User: Which surface does this 66-residue minibinder cover on its target, an aminotransferase class I/II-fold pyridoxal phosphate-dependent enzyme from Streptococcus sobrinus?

Target: FSKDAALAGLRVGYGIGNPELMAVIKAVKNSVNPYNVNSLSERLATAAVQDWAYYEDTCQKIMATRDWFSEELQALGFEVLPSSANFILTKSVVPTEGLFNYLESKKIYVRYFPKVERIKDYLRISIGSQEEMEKVVMVIQEVLG

Starting binder: SNIPKRYNIKQLYHIIGVMYYIFVQLAEILEEEGDRASDETKQMFKQVDEAISIFTAEYERKIAQQ

Computed backbone of the complex, before any changes:
Amino acid sequence: FSKDAALAGLRVGYGIGNPELMAVIKAVKNSVNPYNVNSLSERLATAAVQDWAYYEDTCQKIMATRDWFSEELQALGFEVLPSSANFILTKSVVPTEGLFNYLESKKIYVRYFPKVERIKDYLRISIGSQEEMEKVVMVIQEVLG
Amino acid sequence: SNIPKRYNIKQLYHIIGVMYYIFVQLAEILEEEGDRASDETKQMFKQVDEAISIFTAEYERKIAQQ
């Protein structure tokens, strides 16, 4: 489930045919690290740049909804991390666990990684239709009062 | 390192987004597997975490110069 969703998200954000990016994804899925200390970052940077034009051309609708959603959250004071996928990582102006629980109570299911230091204060929110993301914004506004 | 300096602001933003995607994949594996996660998965997680720090620092430096 989560691995399939993550691959689908990457496919929306990148061409499936990029060999270098697919090699990294395969290494992650197989729990195999063929990279020395510096080569993984170089390969990811190279792959991202190579796919950039294809990514922008093929993913415009998802990118438009994602960018709109990000701008709405930023207007409410949230921080939004760079995203090249069909989700964002966002940090709320209210405590993260409280927002996570509230969203779940409204049947809005997001991911929360309280034990992962870099993103412990962030929620991963998948980008659906424009209408779905508008509902998410409205529910978030209810929490903010 | 000097690798992030090779890229402009738009490229850096996109690269960081890709790195966060991979980071989240690794975080999900670590959360699911816990102590049983392979050393390779843990090492890749650390490498991507460090890469995000390095590339984000350069991105922010270039944004501040705009």
């Amino acid at each position: 489930f989560s691995k399939d969703a993550a691959l689908a998200g990457l496919r929306v954000g990148y061409g499936i045919g990029n060999p270098e990016l697919m090699a990294v994804i395969k290494a992650v899925k197989n729990s195999v690290n063929p990279y020395n200390v510096n080569s993984l970052s170089e390969r990811l940077a190279t792959a991202a740049v190579q796919d950039w034009a294809y990514y922008e051309d093929t993913c415009q609708k998802i990118m438009a909804t994602r960018d709109w959603f990000s701008e709405e959250l930023q207007a409410l004071g949230f921080e939004v991390l760079p995203s090249s996928a069909n989700f964002i990582l966002t940090k709320s102006v209210v405590p993260t666990e409280g927002l996570f629980n509230y969203l779940e109570s409204k049947k809005i299911y997001v991911r929360y990684f309280p034990k992962v230091e870099r993103i412990k204060d962030y929620l991963r929110i998948s980008i659906g239709s424009q209408e779905e993301m508008e509902k998410v914004v409205m529910v978030i506004q209810e929490v903010l009062g | 390192s000097n690798i992030p300096k090779r890229y402009n602001i738009k490229q850096l933003y996109h690269i960081i987004g890709v790195m966060y995607y991979i980071f989240v994949q690794l975080a999900e594996i670590l959360e699911e597997e816990g102590d049983r996660a392979s050393d390779e998965t843990k090492q890749m997680f650390k490498q991507v975490d460090e890469a995000i720090s390095i590339f984000t620092a350069e991105y922010e430096r270039k944004i501040a110069q705009q």

Advisor: Its two helices lie across a largely hydrophobic stretch of the target's helices and an adjoining patch of strands and loops, which includes Leu81, Phe87, Leu89, Phe113 and Arg118. All structures and binding effects here are computed, not measured, and may be mistaken.

User: In the binder's second helix, Gln47 hydrogen-bonds to target Asn33 and the Asn36 backbone, and touches Leu40. What does Gln47 to Arg do?

Advisor: The modelled interface improves, making this the best design so far. Arg47 trades those contacts for one with target Val37, and binder Gln43 loses its bond to Asn33. The contacts do not explain the gain.

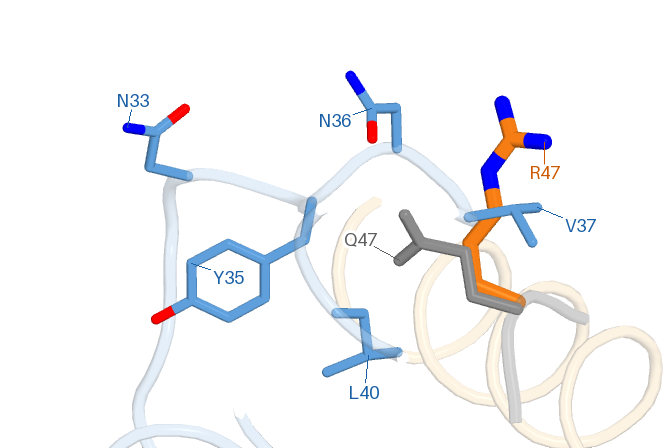
Gln47 to Arg near target Asn33, Asn36 and Val37, with the old side chain gray, the new one orange and target residues blue. Throughout, dashed lines are the polar contacts of just the one model drawn; the description keeps to bonds found in a majority of the models.

User: Keeping Arg47, what about His14 to Phe in the first helix? The histidine touches target Ala48, Trp52 and Tyr55, and hydrogen-bonds to Ser84 and the Ala48 backbone.

Advisor: This design is more likely to bind, by the model, and becomes the best so far. The binder shifts, and Phe14 meets target Val24 while keeping its backbone bond to Ser84. A nonpolar ring may suit these greasy surroundings better.

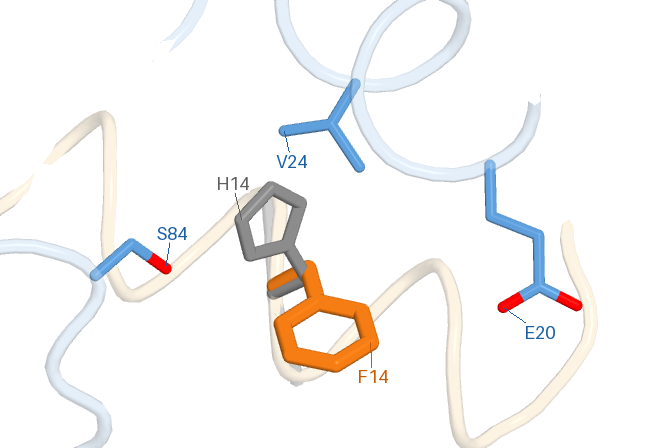
His14 to Phe, with target Glu20, Val24 and Ser84.

User: In that pose, Val18 in the first helix rests on target Val28. How does Val18 to Ile fare?

Advisor: The modelled interface is about as good as before, so valine stays. Ile18 also reaches target Trp52 and Ser84, but binder Ile15 loses target Val24, perhaps offsetting that.

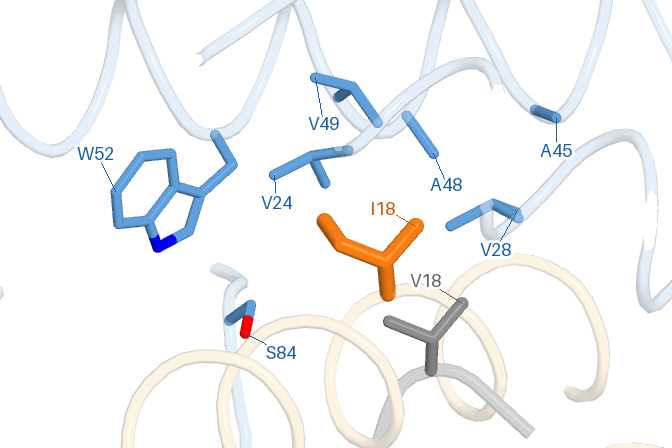
Val18 to Ile, with target Val28, Trp52 and Ser84.

User: Binder Arg47 now only grazes target Ser31 and Val32. What happens with Arg47 to His?

Advisor: The design is much less likely to bind, by the model. His47 bonds to the backbone of target Tyr35 and touches Asn36 and Val37, while the binder moves and loses contacts with target Val24 and Val32. The new loop contacts may come at the expense of a better overall fit.

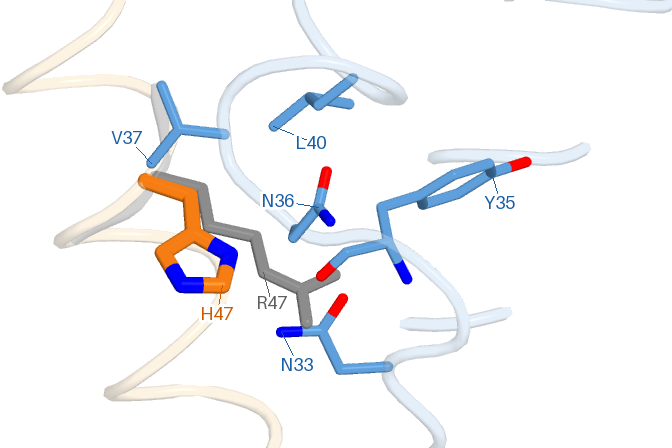
Arg47 to His, with target Tyr35, Asn36 and Val37.

User: What about Tyr7 to Leu with Glu28 to Gln? Tyr7, in the binder's opening loop, touches target Ala27. Glu28, in the first helix, forms salt bridges with target Arg111 and Arg124 and touches Phe113.

Advisor: Together they leave the modelled interface about level, and neither is kept. The pose shifts and Leu7 has no lasting contact. Gln28 still touches target Phe113 and hydrogen-bonds to Arg111, suggesting that a neutral polar group can stand in for the charge.

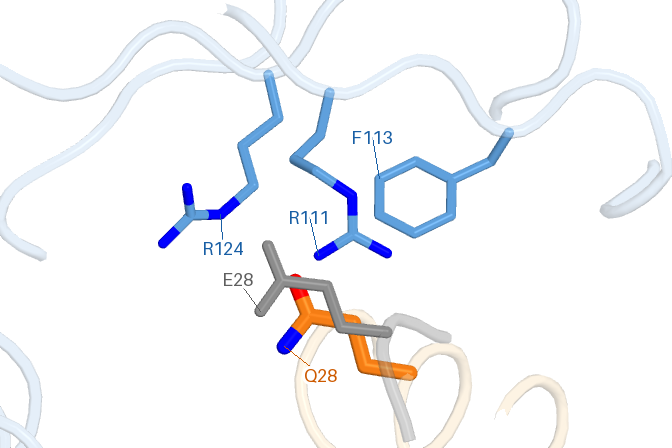
Glu28 to Gln, with target Arg111, Phe113 and Arg124.

User: Met19, in the first helix, lies against target Val28. What does Met19 to Gln do?

Advisor: By the model, binding is about as likely as before, and methionine stays. Gln19 exchanges the nonpolar contact for a hydrogen bond to target Ser31, apparently an even trade.

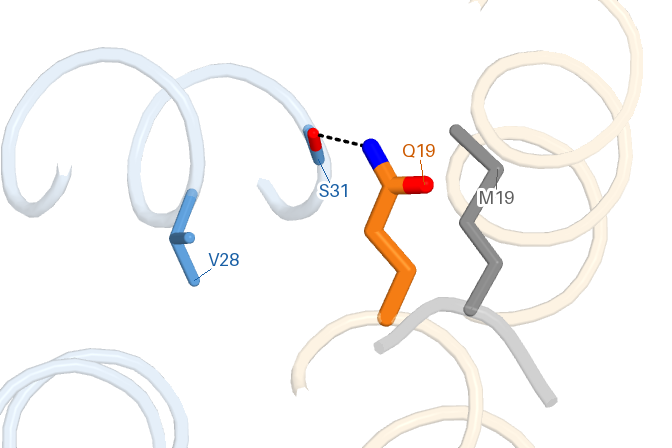
Met19 to Gln, with target Val28 and Ser31.

User: And Met19 to Leu, at that same contact with target Val28?

Advisor: The modelled interface hardly changes, so this is not kept either. Leu19 has no consistent partner, which suggests that the position contributes little.

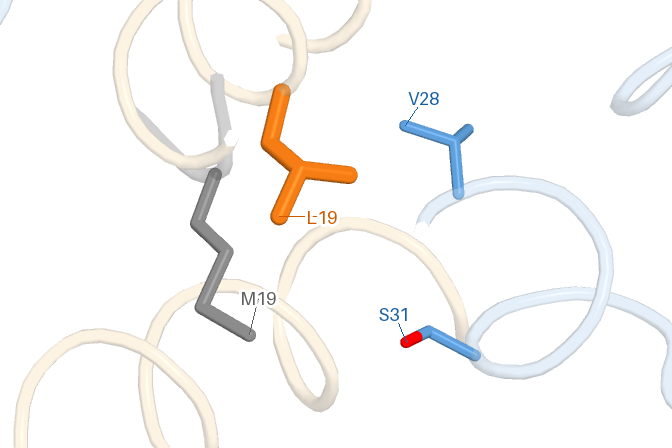
Met19 to Leu, with target Val28 and Ser31.

User: In the first helix, Ile16 touches target Pro82, and Tyr20 sits against target Leu81, Leu89 and Arg118. What follows from Ile16 to Leu with Tyr20 to Asp?

Advisor: The modelled interface deteriorates sharply. The binder shifts, Leu16 loses its contact and Asp20 merely brushes target Pro82. A short, charged side chain probably suits the leucine patch poorly, though either mutation could contribute.

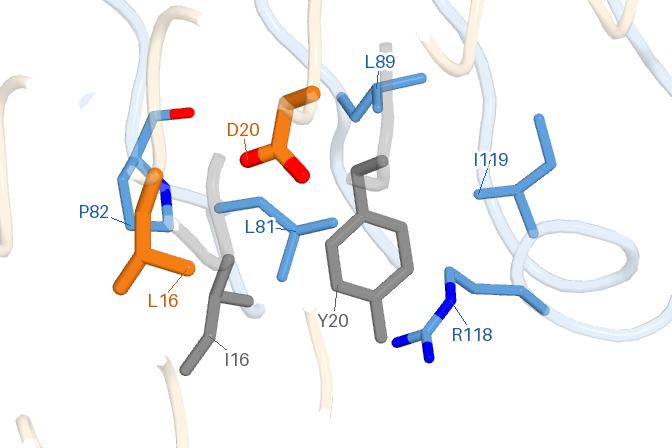
Tyr20 to Asp and Ile16 to Leu, with target Leu81, Pro82, Leu89 and Arg118.

User: What about Tyr20 to Ala alone, at that patch of target Leu81, Leu89 and Arg118?

Advisor: Binding becomes far less likely, by the model, and the binder has no reliable placement. This isolates Tyr20, whose large ring probably fills space that a methyl group cannot.

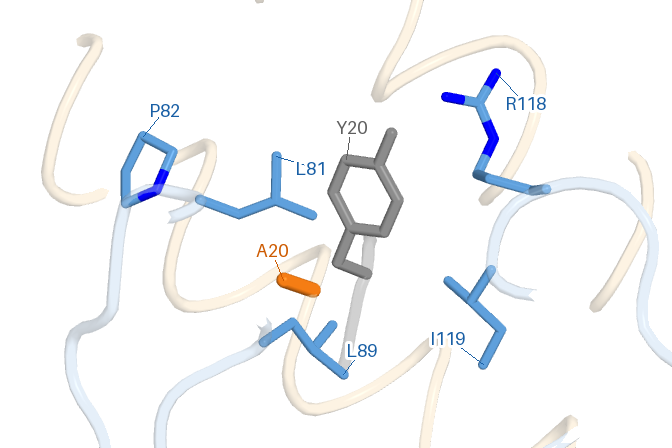
Tyr20 to Ala, with target Leu81, Leu89 and Arg118.

User: Asp49, in the second helix, holds target Arg118 through a salt bridge and a backbone hydrogen bond. How does Asp49 to Thr compare?

Advisor: The modelled interface deteriorates severely. Thr49 keeps the backbone bond but cannot form the salt bridge, so the negative charge seems to be what matters.

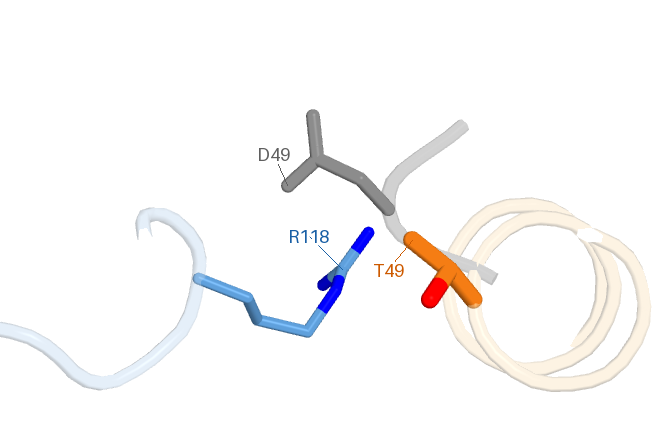
Asp49 to Thr, with target Arg118.

User: Suppose Asp49 to Ala, at that salt bridge, comes with Val24 to Gln. Binder Val24, in the first helix, nestles against target Phe87, Leu89 and Phe113.

Advisor: This design is far less likely to bind, by the model, and its pose is uncertain. Losing the charge could be enough, as the threonine suggests. Glutamine may also sit badly among hydrophobic residues, but its share cannot be separated.

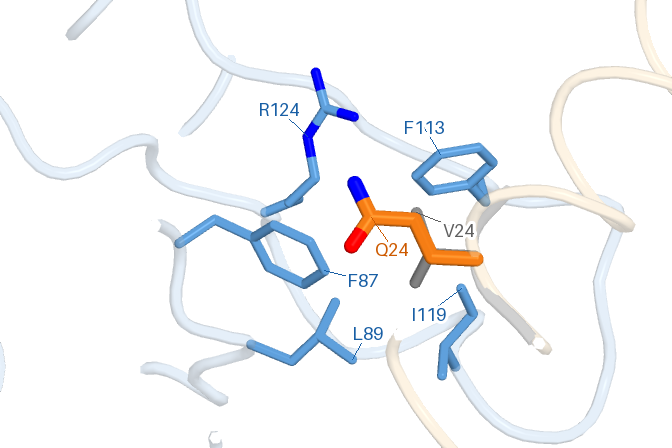
Val24 to Gln, with target Phe87, Leu89 and Phe113.

User: What about Val18 to Ile with Arg36 to Lys? Val18 touches target Val28, while Arg36, in the loop between the binder's helices, has no stable contact.

Advisor: The modelled interface holds roughly steady, and neither mutation carries forward. Ile18 adds target Ala48, Val49 and Ser84, while Lys36 stays uninvolved. More contacts do not necessarily make a better design.

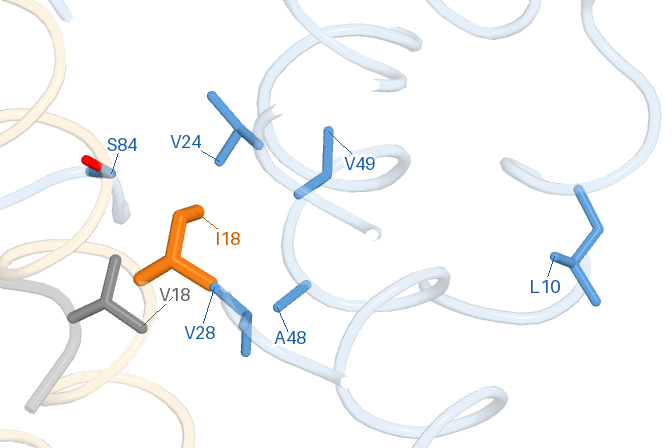
Val18 to Ile, with target Val28, Ala48, Val49 and Ser84.

User: And Lys10 to Gln with Ala27 to Lys, both in the first helix? Lys10 has no regular partner, and Ala27 lies against target Phe113 and Val116.

Advisor: The model makes binding much less likely and finds no dependable pose. A long, charged lysine plausibly crowds the spot where alanine fits, although neither mutation is seen alone.

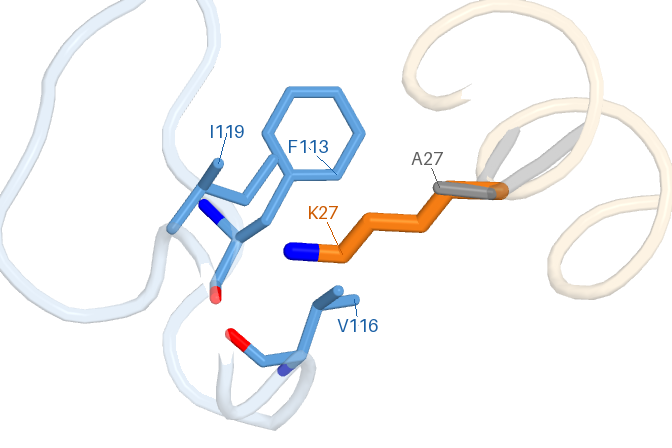
Ala27 to Lys, with target Phe113, Val116 and Ile119.

User: In the second helix, Glu40 has no persistent contact and Phe55 just skims target Ser31. What do Glu40 to Gln and Phe55 to Leu do?

Advisor: There is little change in the modelled interface, and both are left behind. In a shifted pose, Gln40 bonds to the backbone of target Asn36 and touches Leu40, while Leu55 has no steady partner. Binder Val48 loses target Val32, possibly cancelling any benefit.

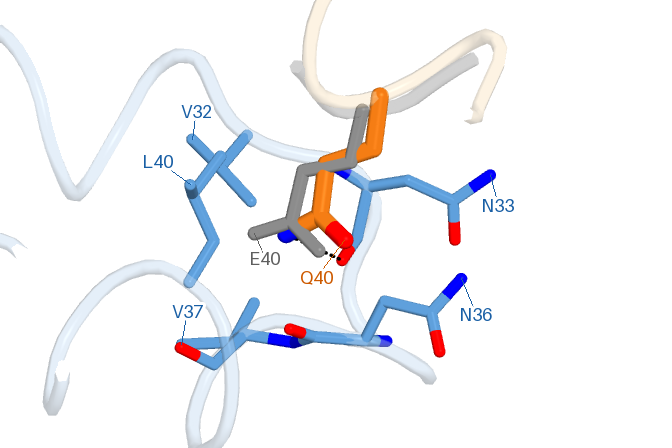
Glu40 to Gln, with target Asn36 and Leu40.

User: What about Lys10 to Arg with Tyr20 to Arg? Binder Lys10 is still without a partner, and Tyr20 covers target Leu81, Leu89 and Arg118.

Advisor: The modelled interface deteriorates greatly. The binder moves, and Arg10 only brushes target Glu20. Arg20 touches target Leu81 and bonds to the Pro82 backbone, but misses Leu89 and Arg118. Despite the accompanying mutation, this fits the other replacements of Tyr20: length alone seems no substitute for the ring.

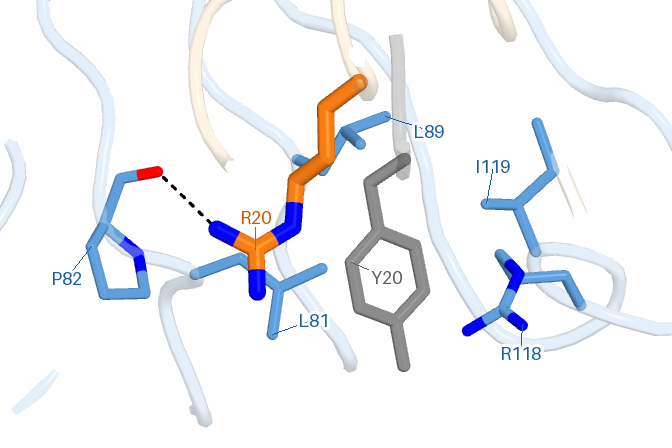
Tyr20 to Arg, with target Leu81, Pro82, Leu89 and Arg118.

User: How does Val18 to Ile fare with Glu31 to Ile? Val18 rests on target Val28, and Glu31, late in the first helix, forms a salt bridge with target Arg111.

Advisor: The pair is more likely to bind, by the model, giving a new best design so far. Ile18 keeps target Val28, and Ile31 lies against Phe113, which binder Val24 and Ala27 no longer touch. Binder Phe14 gains target Trp52, and Tyr21 gains Ala48 and a hydrogen bond to Asp51. Since Ile18 alone changes little, nonpolar contact from Ile31 may be the difference, but it could require both mutations.

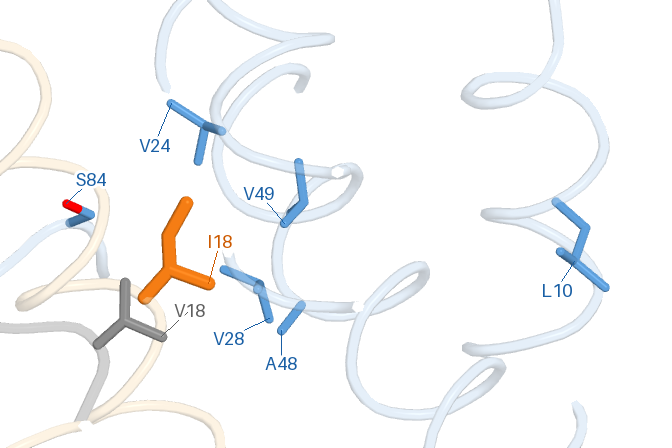
Val18 to Ile, with target Val24, Val28 and Ala48.

User: With both isoleucines kept, what does Tyr21 to Asp do? This first-helix tyrosine touches target Ala48, Ala85 and Phe87 and bonds to Asp51.

Advisor: The modelled interface deteriorates markedly. In an altered pose, Asp21 keeps target Ala85 and Phe87 but loses Ala48 and Asp51. It is probably too short to span the site, and Asp51 may repel its charge.

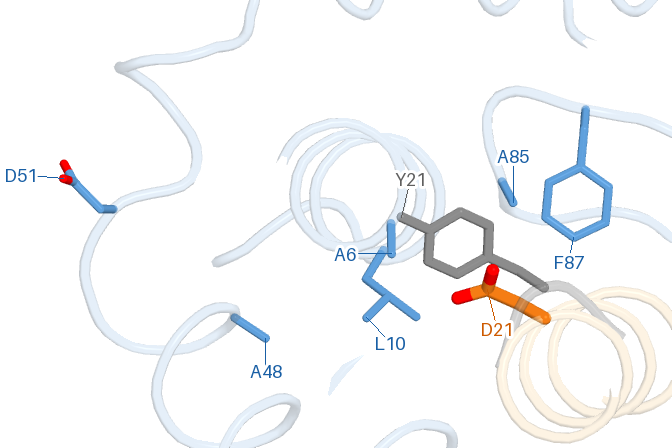
Tyr21 to Asp, with target Ala48, Asp51, Ala85 and Phe87.

User: Met44, in the second helix, touches target Val32 and Ser41. What about Met44 to Leu?

Advisor: The design is about equally likely to bind, by the model, so methionine stays. Leu44 only grazes target Ser41, and first-helix contacts with target Ala27, Val28 and Trp52 disappear. Why these losses cost so little is unclear.

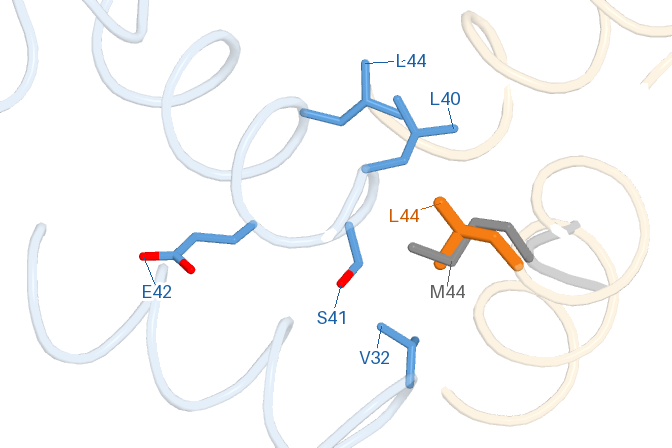
Met44 to Leu, with target Val32 and Ser41.

User: Which design is best overall, and what does this target want?

Advisor: The best carries His14 to Phe, Val18 to Ile, Glu31 to Ile and Gln47 to Arg. Its interface is confidently predicted, and it is far more likely to bind than the starting design, by the model.

Final binder: SNIPKRYNIKQLYFIIGIMYYIFVQLAEILIEEGDRASDETKQMFKRVDEAISIFTAEYERKIAQQ

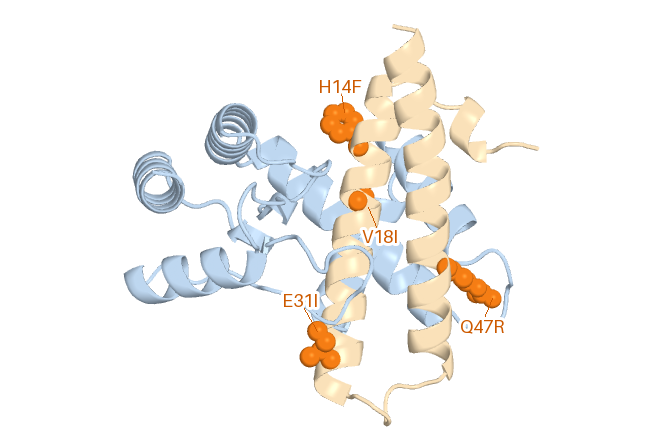
The whole final complex, with the target pale blue, the binder pale orange and side chains that differ from the start as orange spheres.

The predictions favor large aromatic residues in the binder's first helix: Tyr20 against target Leu81, Leu89 and Arg118, Tyr21 reaching from target Phe87 to Asp51, and Phe14 beside target Trp52. In the second helix, they favor a negative charge at 49 to pair with target Arg118, and arginine over glutamine or histidine at 47, for unclear reasons.

Less certainly, since the evidence comes from paired mutations, they favor compact nonpolar residues at binder positions 24 and 27, and isoleucine at 31, against target Phe113, together with Ile18. Binder positions 19 and 44 tolerate the replacements tried. The predictions argue against small or charged residues at 20, aspartate at 21, removing the charge at 49, and counting on extra hydrogen bonds to make up for lost hydrophobic fit.